The target is an NADH:ubiquinone oxidoreductase intermediate-associated protein 30 domain-containing protein from Mesangiospermae.

Target sequence: MQFDGFIDLEAYDTIALRIKGDGRCYISTIYTENWVNSPGQMEDNSWQSFVFVPKDNWYIAKIPLDHYLPTWRGNVIEAKLEMNPSRILGMSLSVNADGGVPGANSGPGDFKLEIDWIKALRTQ

Starting nanobody, numbered sequentially along the chain: QVQLQESGGGLVQAGGSLRLSCAASGRTRYISVSGWFRQAPGKEREFVAAVYWLGGATYNADSVKGRFTISRDNAKNTVSLQMNSLKPEDTAVYYCAALLFPKKPLENADYWGQGTQVTVSS

The two are predicted to dock like this:
Amino acid sequence: MQFDGFIDLEAYDTIALRIKGDGRCYISTIYTENWVNSPGQMEDNSWQSFVFVPKDNWYIAKIPLDHYLPTWRGNVIEAKLEMNPSRILGMSLSVNADGGVPGANSGPGDFKLEIDWIKALRTQ
Amino acid sequence: QVQLQESGGGLVQAGGSLRLSCAASGRTRYISVSGWFRQAPGKEREFVAAVYWLGGATYNADSVKGRFTISRDNAKNTVSLQMNSLKPEDTAVYYCAALLFPKKPLENADYWGQGTQVTVSS
């Protein structure tokens, strides 16, 4: 999802999602202006965290904004970078098809995810 | 960077119990998955158990289901493995692993402890 202009979440510390899924791990991505994470590239900064989605039950996932790691083309960048929450361009939720733990529902294949709402929260 | 330190290994009789702990320090907010692997001499390293830090979902290898329980304490940045009904075949070096970004398998984790020896005698 790409926003029309910037979203400013400076007043918030957490993304909350009410979701019902299939027991897979999904990747939550926030895109911000500025390509600090992609040296020499014209790509937006990406910041990624994950969400485990319980099977067949509605669940409220709470992802602290400071849990989002700077990434470039799917790789974590170890630079000391912090996301600017006032310059958010978009968000996405994607299937984690490549990773996970043995015994989890993971890898390529069918998936099902229902999203009721997405909210920003201040928990502190 | 994240640093991992295992503790709790030792010698125990078959049928006994041990509790392993893995203390994480450094930039621990970014850990997504923690887990335990083990390696016996002459064998490949094998998965034992894992826990997701957000939501707390846990997974165990079939060989330890019903006997081992992984848990986490986010306030103390620790992951523990309670090992009950221990068998001689559980003898191995146990490694703590932490994965920052779960787009790769836990066996390719970003950070590993140095290991703790568990020996189960007959």
């Amino acid at each position: 999802m790409q926003f029309d202009g910037f979203i400013d979440l400076e007043a918030y510390d957490t993304i909350a999602l009410r979701i019902k899924g299939d027991g897979r791990c999904y990747i939550s991505t926030i895109y911000t202006e500025n390509w600090v994470n992609s040296p020499g590239q014209m790509e937006d900064n990406s910041w990624q965290s994950f969400v485990f989605v319980p099977k067949d039950n509605w669940y409220i996932a709470k992802i602290p904004l400071d849990h989002y790691l700077p990434t470039w083309r799917g790789n974590v960048i170890e630079a000391k970078l912090e996301m600017n929450p006032s310059r958010i361009l978009g968000m996405s939720l994607s299937v984690n098809a490549d990773g996970g733990v043995p015994g989890a529902n993971s890898g390529p294949g069918d998936f099902k995810l229902e999203i009721d709402w997405i909210k920003a929260l201040r928990t502190q | 960077q994240v640093q991992l330190q295992e503790s709790g290994g030792g010698l125990v009789q078959a049928g006994g119990s041990l509790r392993l702990s893995c203390a994480a320090s450094g930039r621990t907010r970014y850990i997504s998955v923690s887990g335990w692997f083990r390696q016996a001499p002459g064998k490949e390293r094998e998965f034992v158990a894992a826990v997701y830090w957000l939501g707390g979902a846990t997974y165990n290898a079939d060989s330890v289901k019903g006997r081992f329980t992984i848990s986490r304490d986010n306030a103390k940045n620790t992951v523990s493995l309670q090992m009950n009904s221990l068998k001689p075949e559980d003898t191995a070096v146990y490694y703590c692993a932490a994965l920052l970004f779960p787009k790769k398998p836990l066996e390719n984790a970003d950070y590993w402890g140095q290991g703790t020896q568990v020996t189960v005698s007959s």

Every structure and binding effect here comes from computer prediction, so each is a plausible estimate and none is a measurement.

Q: The binder's Y59, in CDR2, rests against the target's V101, G103 and A104. Would Y59K be predicted to disrupt binding?

A: Yes, binding suffers in the model, which finds no reliable placement for the variant. A flexible, charged lysine probably covers this small, largely nonpolar loop less well than a flat ring.

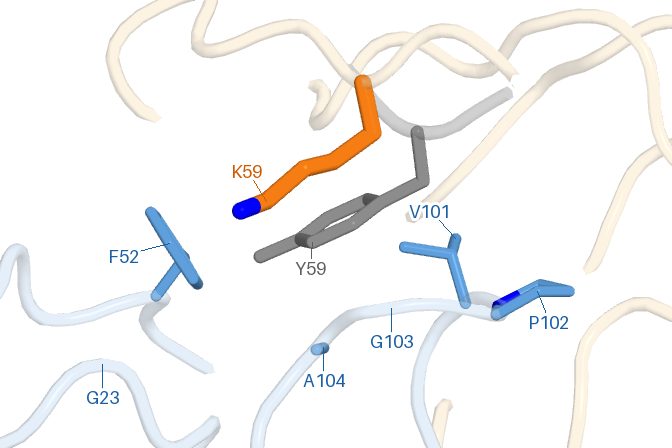
Y59K near target V101, G103 and A104, with the old side chain gray, the new one orange and target residues blue. Each close-up shows one of several predicted models, with close polar atoms joined by dashes; the text goes by what most predictions agree on, which may be fewer bonds.

Q: The binder's R27, in CDR1, only grazes the target's A79 and K80. Does R27T weaken predicted binding?

A: No, it looks unaffected. Threonine makes no lasting contact, and binder K103 leaves target I27. The arginine seems to add little here, but with no gain from replacing it, it stays.

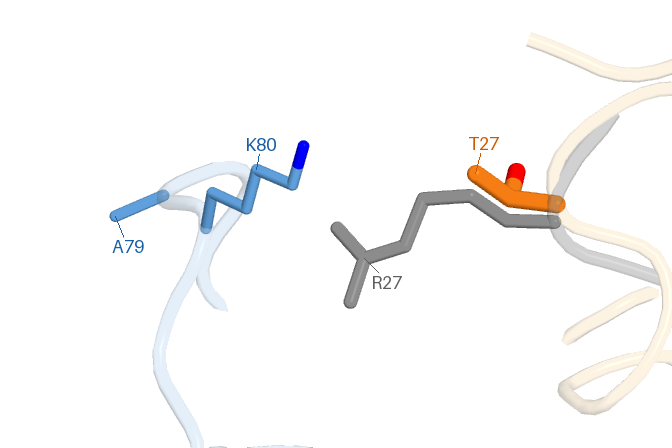
R27T beside target A79 and K80.

Q: The binder's Y52, in CDR2, lies against the target's C25, F50, F52 and V101. Does Y52A sacrifice predicted binding strength?

A: Yes, strength is lost, and the complex cannot be modelled with confidence. Alanine's methyl group is presumably too small to fill the hydrophobic space between the target's strands and its V101 loop.

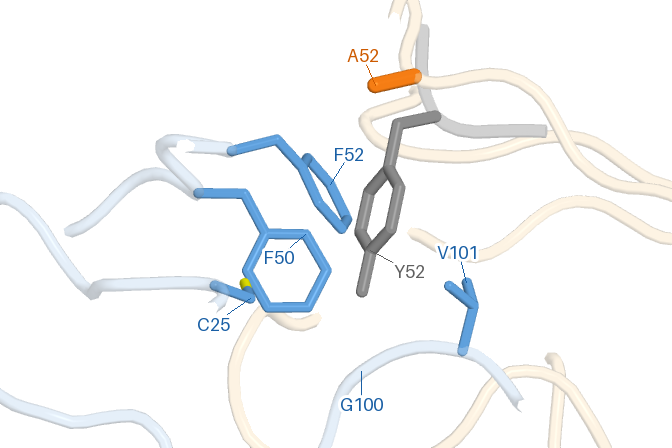
Y52A among target C25, F50, F52 and V101.

Q: Does Y59R, replacing the binder tyrosine that covers target V101, G103 and A104, leave predicted binding unchanged?

A: No, it goes down, again without a trustworthy pose. Arginine has a flat tip, but in this design it apparently cannot stand in for the ring, so tyrosine is retained.

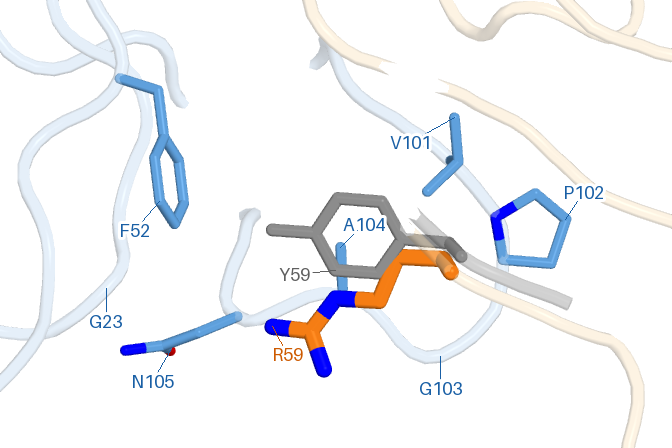
Y59R beside target V101, P102, G103 and A104.

Q: The binder's K104, in CDR3, brushes the target's D98, G99 and G100. Would the K104G variant be expected to bind better or worse than the best design so far?

A: Neither; it is about the same and is set aside. Glycine brushes the same residues, while binder K103 loses touch with target I27. Despite the nearby aspartate, the lysine's charge seems to count for little.

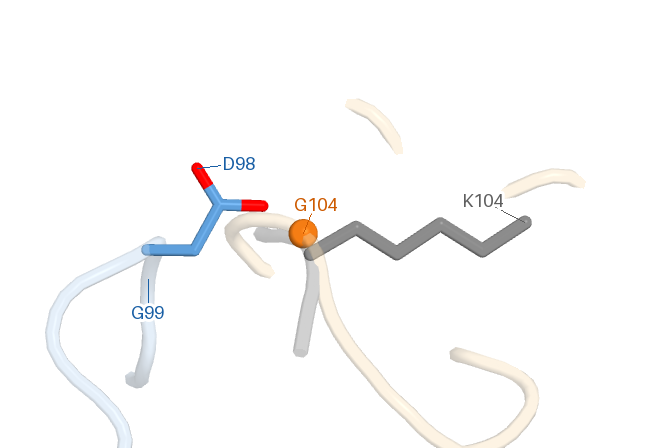
K104G near target D98 and G99.

Q: The binder's P102, in CDR3, sits against target F50, and its backbone hydrogen-bonds to target N96. Would you keep the P102K variant or drop it?

A: Drop it; predicted binding suffers, and no dependable pose emerges. Lysine may both loosen a loop that proline holds in shape and bring a charge onto a hydrophobic surface.

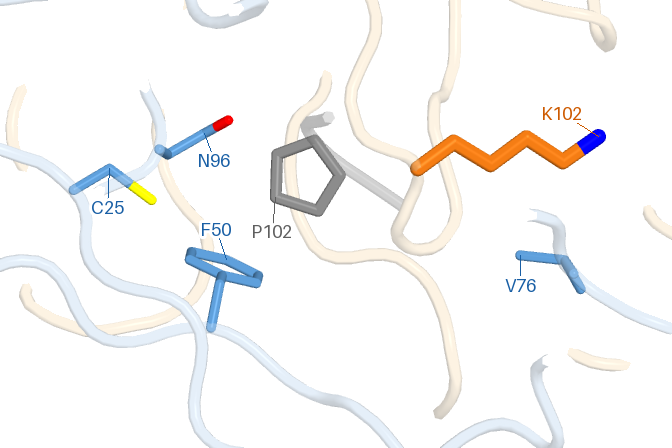
P102K, laid onto the earlier design's pose, near target C25, F50 and N96.

Q: The binder's S32, in CDR1, touches the target's F50. Would S32M disrupt binding in the model?

A: No, it looks undisturbed. Methionine meets target S49 instead, and binder F101 and K103 reach target F50 as binder Y52 leaves it. The contacts seem merely to be redistributed, and serine stays.

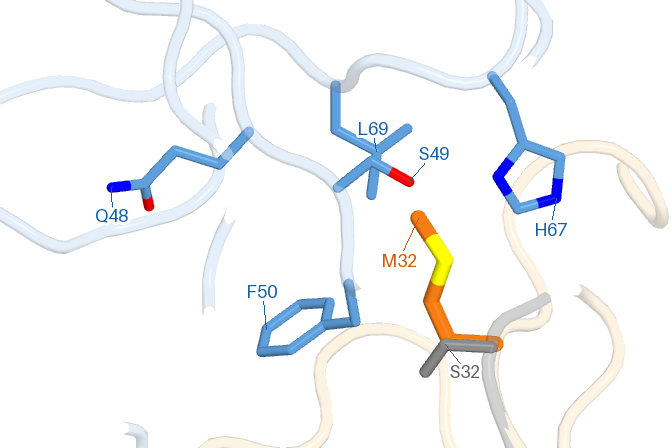
S32M beside target S49 and F50.

Q: The binder's Y111, in CDR3, makes only glancing contact with the target's E78. Does Y111N weaken computed binding?

A: No, it is about level, so the mutation is not taken up. Asparagine has no steady partner, and binder F101 and K103 replace binder S32 and Y52 against target F50. This tyrosine is probably too peripheral to matter much.

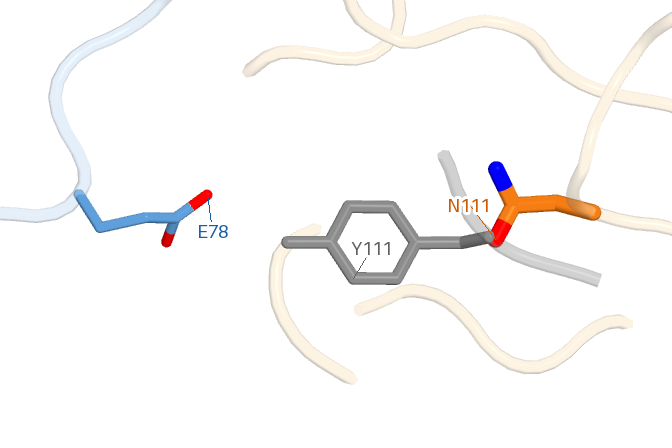
Y111N near target E78.

Q: The binder's F101, in CDR3, presses on the target's I27, Q48 and V76. Does F101L sacrifice predicted binding strength?

A: No, strength improves, and this becomes the best design so far. Leucine keeps target Q48 and V76, leaves I27, and adds S49 and L69. Binder L100 also reaches target L69, binder R29 settles against target H67, and binder K103 hydrogen-bonds to target Q48.

Binder Y52 does lose target F50, and binder P102 loses its bond to target N96. On balance, a smaller, branched hydrophobic side chain seems to let CDR3 seat itself better.

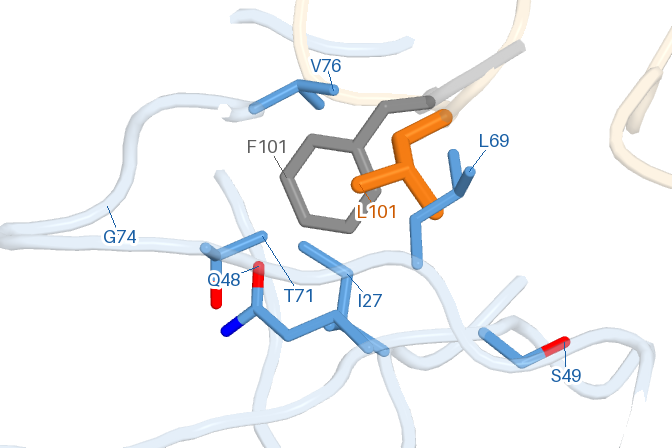
F101L among target I27, Q48, S49, L69 and V76.

Q: With F101L in place, the binder's P102 nestles against the target's C25, I27 and F50. Does P102W leave predicted binding unchanged?

A: No, it falls sharply, and the model cannot place the binder with confidence. Tryptophan is hydrophobic, but it is probably much too bulky for this spot and lacks proline's backbone constraint.

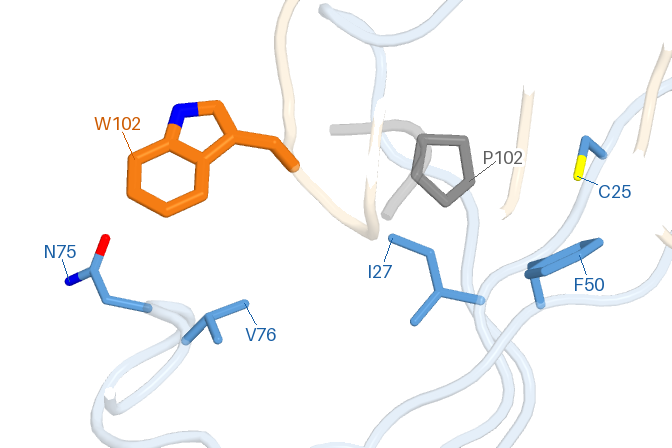
P102W, laid onto the earlier design's pose, near target C25, I27 and F50.

Q: The binder's A57, in CDR2, touches the target's F52. Would the A57P variant be predicted to bind better or worse than the best design so far?

A: Better, so A57P is carried forward with F101L. Proline holds the contact with target F52, and binder L54 gains one with target P64. Proline rings often sit well on aromatic faces, and this one may also steady CDR2.

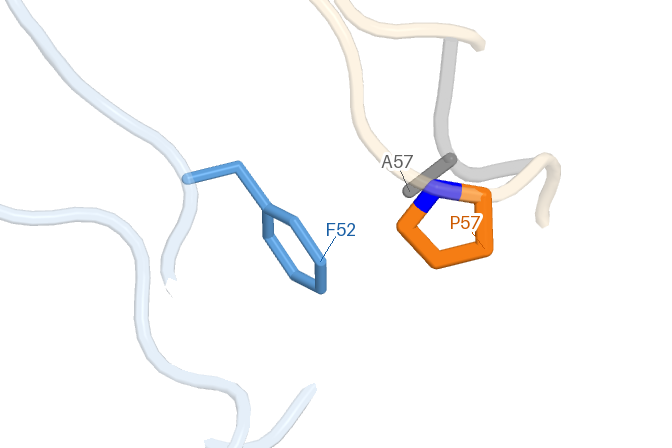
A57P beside target F52.

Q: The binder's K103, in CDR3, now lies along target I27 and N96 and hydrogen-bonds to target Q48 and the backbone of target G74. Would you keep the K103T variant or drop it?

A: Either would do, as predicted binding does not shift; lysine stays. Threonine keeps only target I27, but binder L100 reaches target V76, and binder P102 regains its backbone bond to target N96. Those gains may offset the lost hydrogen bonds.

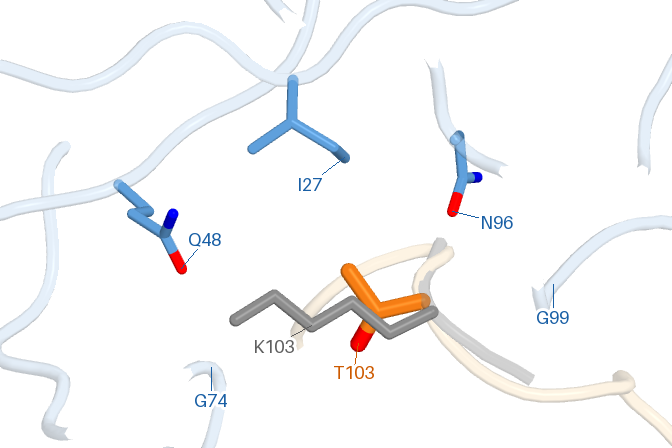
K103T near target I27, Q48, G74 and N96.

Q: The binder's Y30, in CDR1, leans on the target's H67, Y68 and L69. Would Y30G be expected to disrupt binding?

A: No, predicted binding is enhanced, and Y30G joins the best design so far. Glycine only skims target H67 and L69, and binder R29 loses a hydrogen bond to the backbone of target D66 and a salt bridge to target E82.

In exchange, the backbone of binder I31 hydrogen-bonds to target H67, binder L54 contacts the same histidine, and binder Y52 returns to target F50. Removing the ring, or adding glycine's flexibility, probably lets the neighboring residues fit more closely.

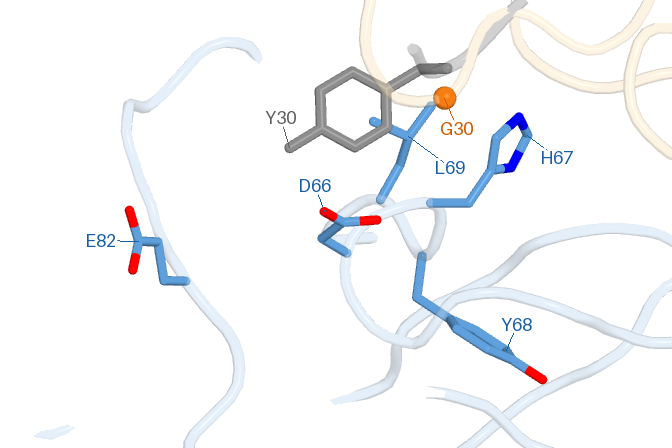
Y30G beside target H67, Y68 and L69.

Q: The binder's P102 still rests on the target's C25, I27 and F50. Does P102S weaken predicted binding?

A: Yes, it does. Serine keeps target F50 and makes a backbone hydrogen bond to target N96, but gives up C25 and I27. Binder V33 also leaves target V101, and binder K104 loses its backbone bond to target G100. Since a small replacement fares worse, as the larger ones did, proline's compact, rigid, nonpolar ring is probably what suits this site.

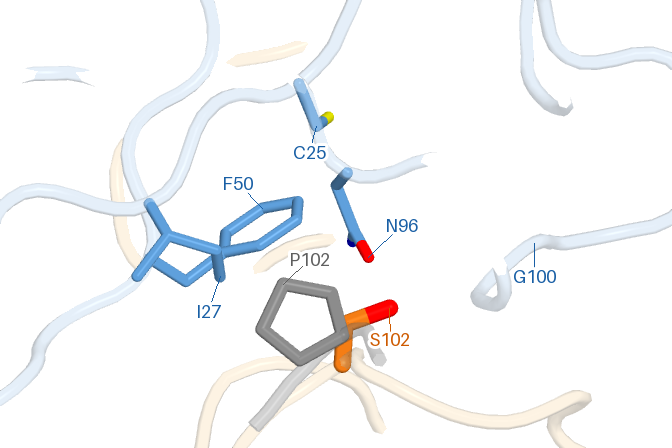
P102S near target C25, I27, F50 and N96.

Q: The binder's L54, in CDR2, fits against the target's F50, P64 and H67. Does L54F sacrifice computed binding strength?

A: Yes, so leucine stays. Phenylalanine keeps target F50 and H67 but loses P64. Binder Y52 shifts from target F50 and V101 to target F52, and binder I31 loses its bond to target H67, though binder R29 now touches that residue. The larger ring seems to push its neighbors out of position.

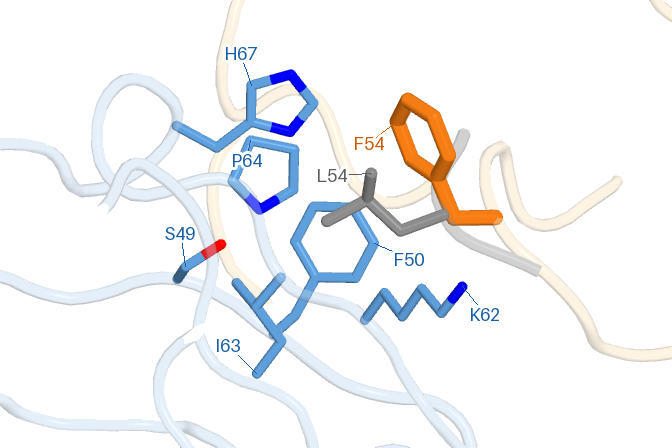
L54F among target F50, P64 and H67.

Q: The binder's Y59 still covers target V101, G103 and A104. Does Y59R, now made alongside Y30G, A57P and F101L, leave predicted binding unchanged?

A: Yes, essentially unchanged, and tyrosine is kept. Arginine holds only target V101, but binder V33 meets target G100, and binder P102 and K103 form backbone-to-backbone hydrogen bonds with target D98. The same mutation hurt the starting design, so the improved interface may depend less on this ring.

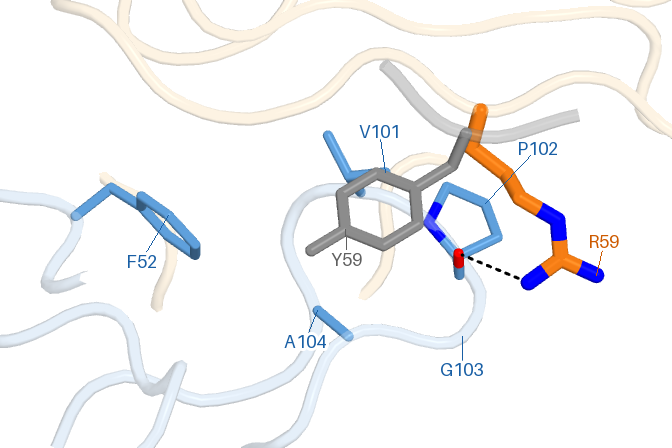
Y59R in the later design, beside target V101, G103 and A104.

Q: The binder's Y52 now contacts the target's C25, F50 and V101. Would the Y52N variant be expected to bind better or worse than the best design so far?

A: Far worse. Asparagine retains only target F50. Like alanine, it probably cannot span this hydrophobic space, and its polar amide is a poor match for the surroundings.

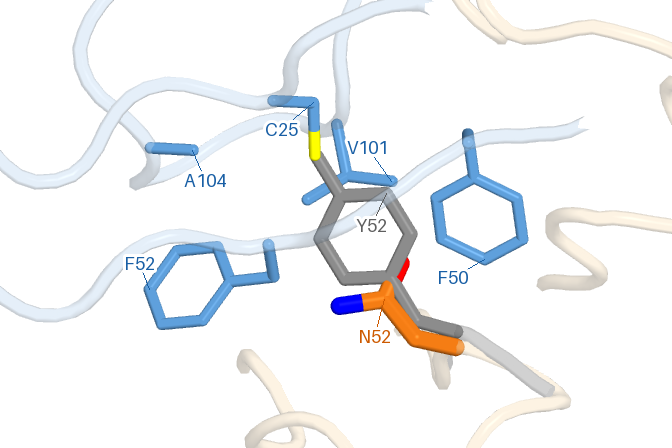
Y52N among target C25, F50 and V101.

The best design overall carries Y30G/A57P/F101L. It is predicted to bind far better than the starting nanobody, with a confidently modelled interface.

Final sequence: QVQLQESGGGLVQAGGSLRLSCAASGRTRGISVSGWFRQAPGKEREFVAAVYWLGGPTYNADSVKGRFTISRDNAKNTVSLQMNSLKPEDTAVYYCAALLLPKKPLENADYWGQGTQVTVSS

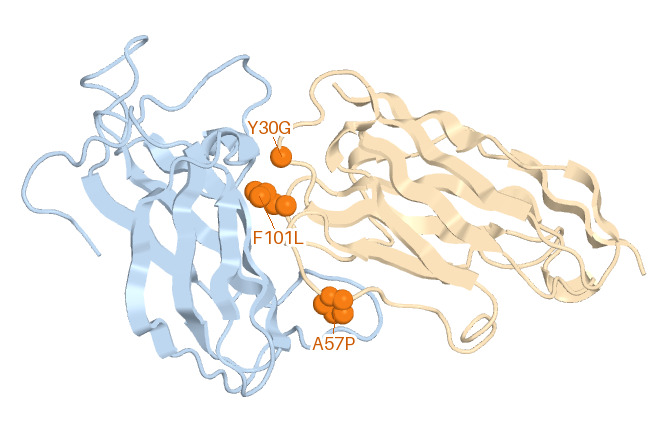
The final complex, with the target pale blue, the binder pale orange and the side chains that differ from the start as orange spheres.

Q: What does this target want from a binder?

A: The predictions favor closely fitted hydrophobic side chains on the target's strands around C25, I27 and F50 and its loop at V101. On the binder, that means a large aromatic ring at 52, proline at 102, leucine rather than phenylalanine at 54 and 101, and proline at 57 against target F52. Glycine is favored over tyrosine at binder position 30, apparently helping the CDR1 backbone reach target H67. Tyrosine is the safer choice at binder position 59, though the improved design tolerates arginine.

Around this core, the modelled interface includes a salt bridge from binder R29 to target D66 and backbone bonds from binder K104 and L106 to target G100. Binder positions 27, 32, 103, 104 and 111 each accept the replacement tried, with no predicted gain. The predictions argue against shrinking the binder's Y52, replacing its P102, or adding bulk where its leucines already fit.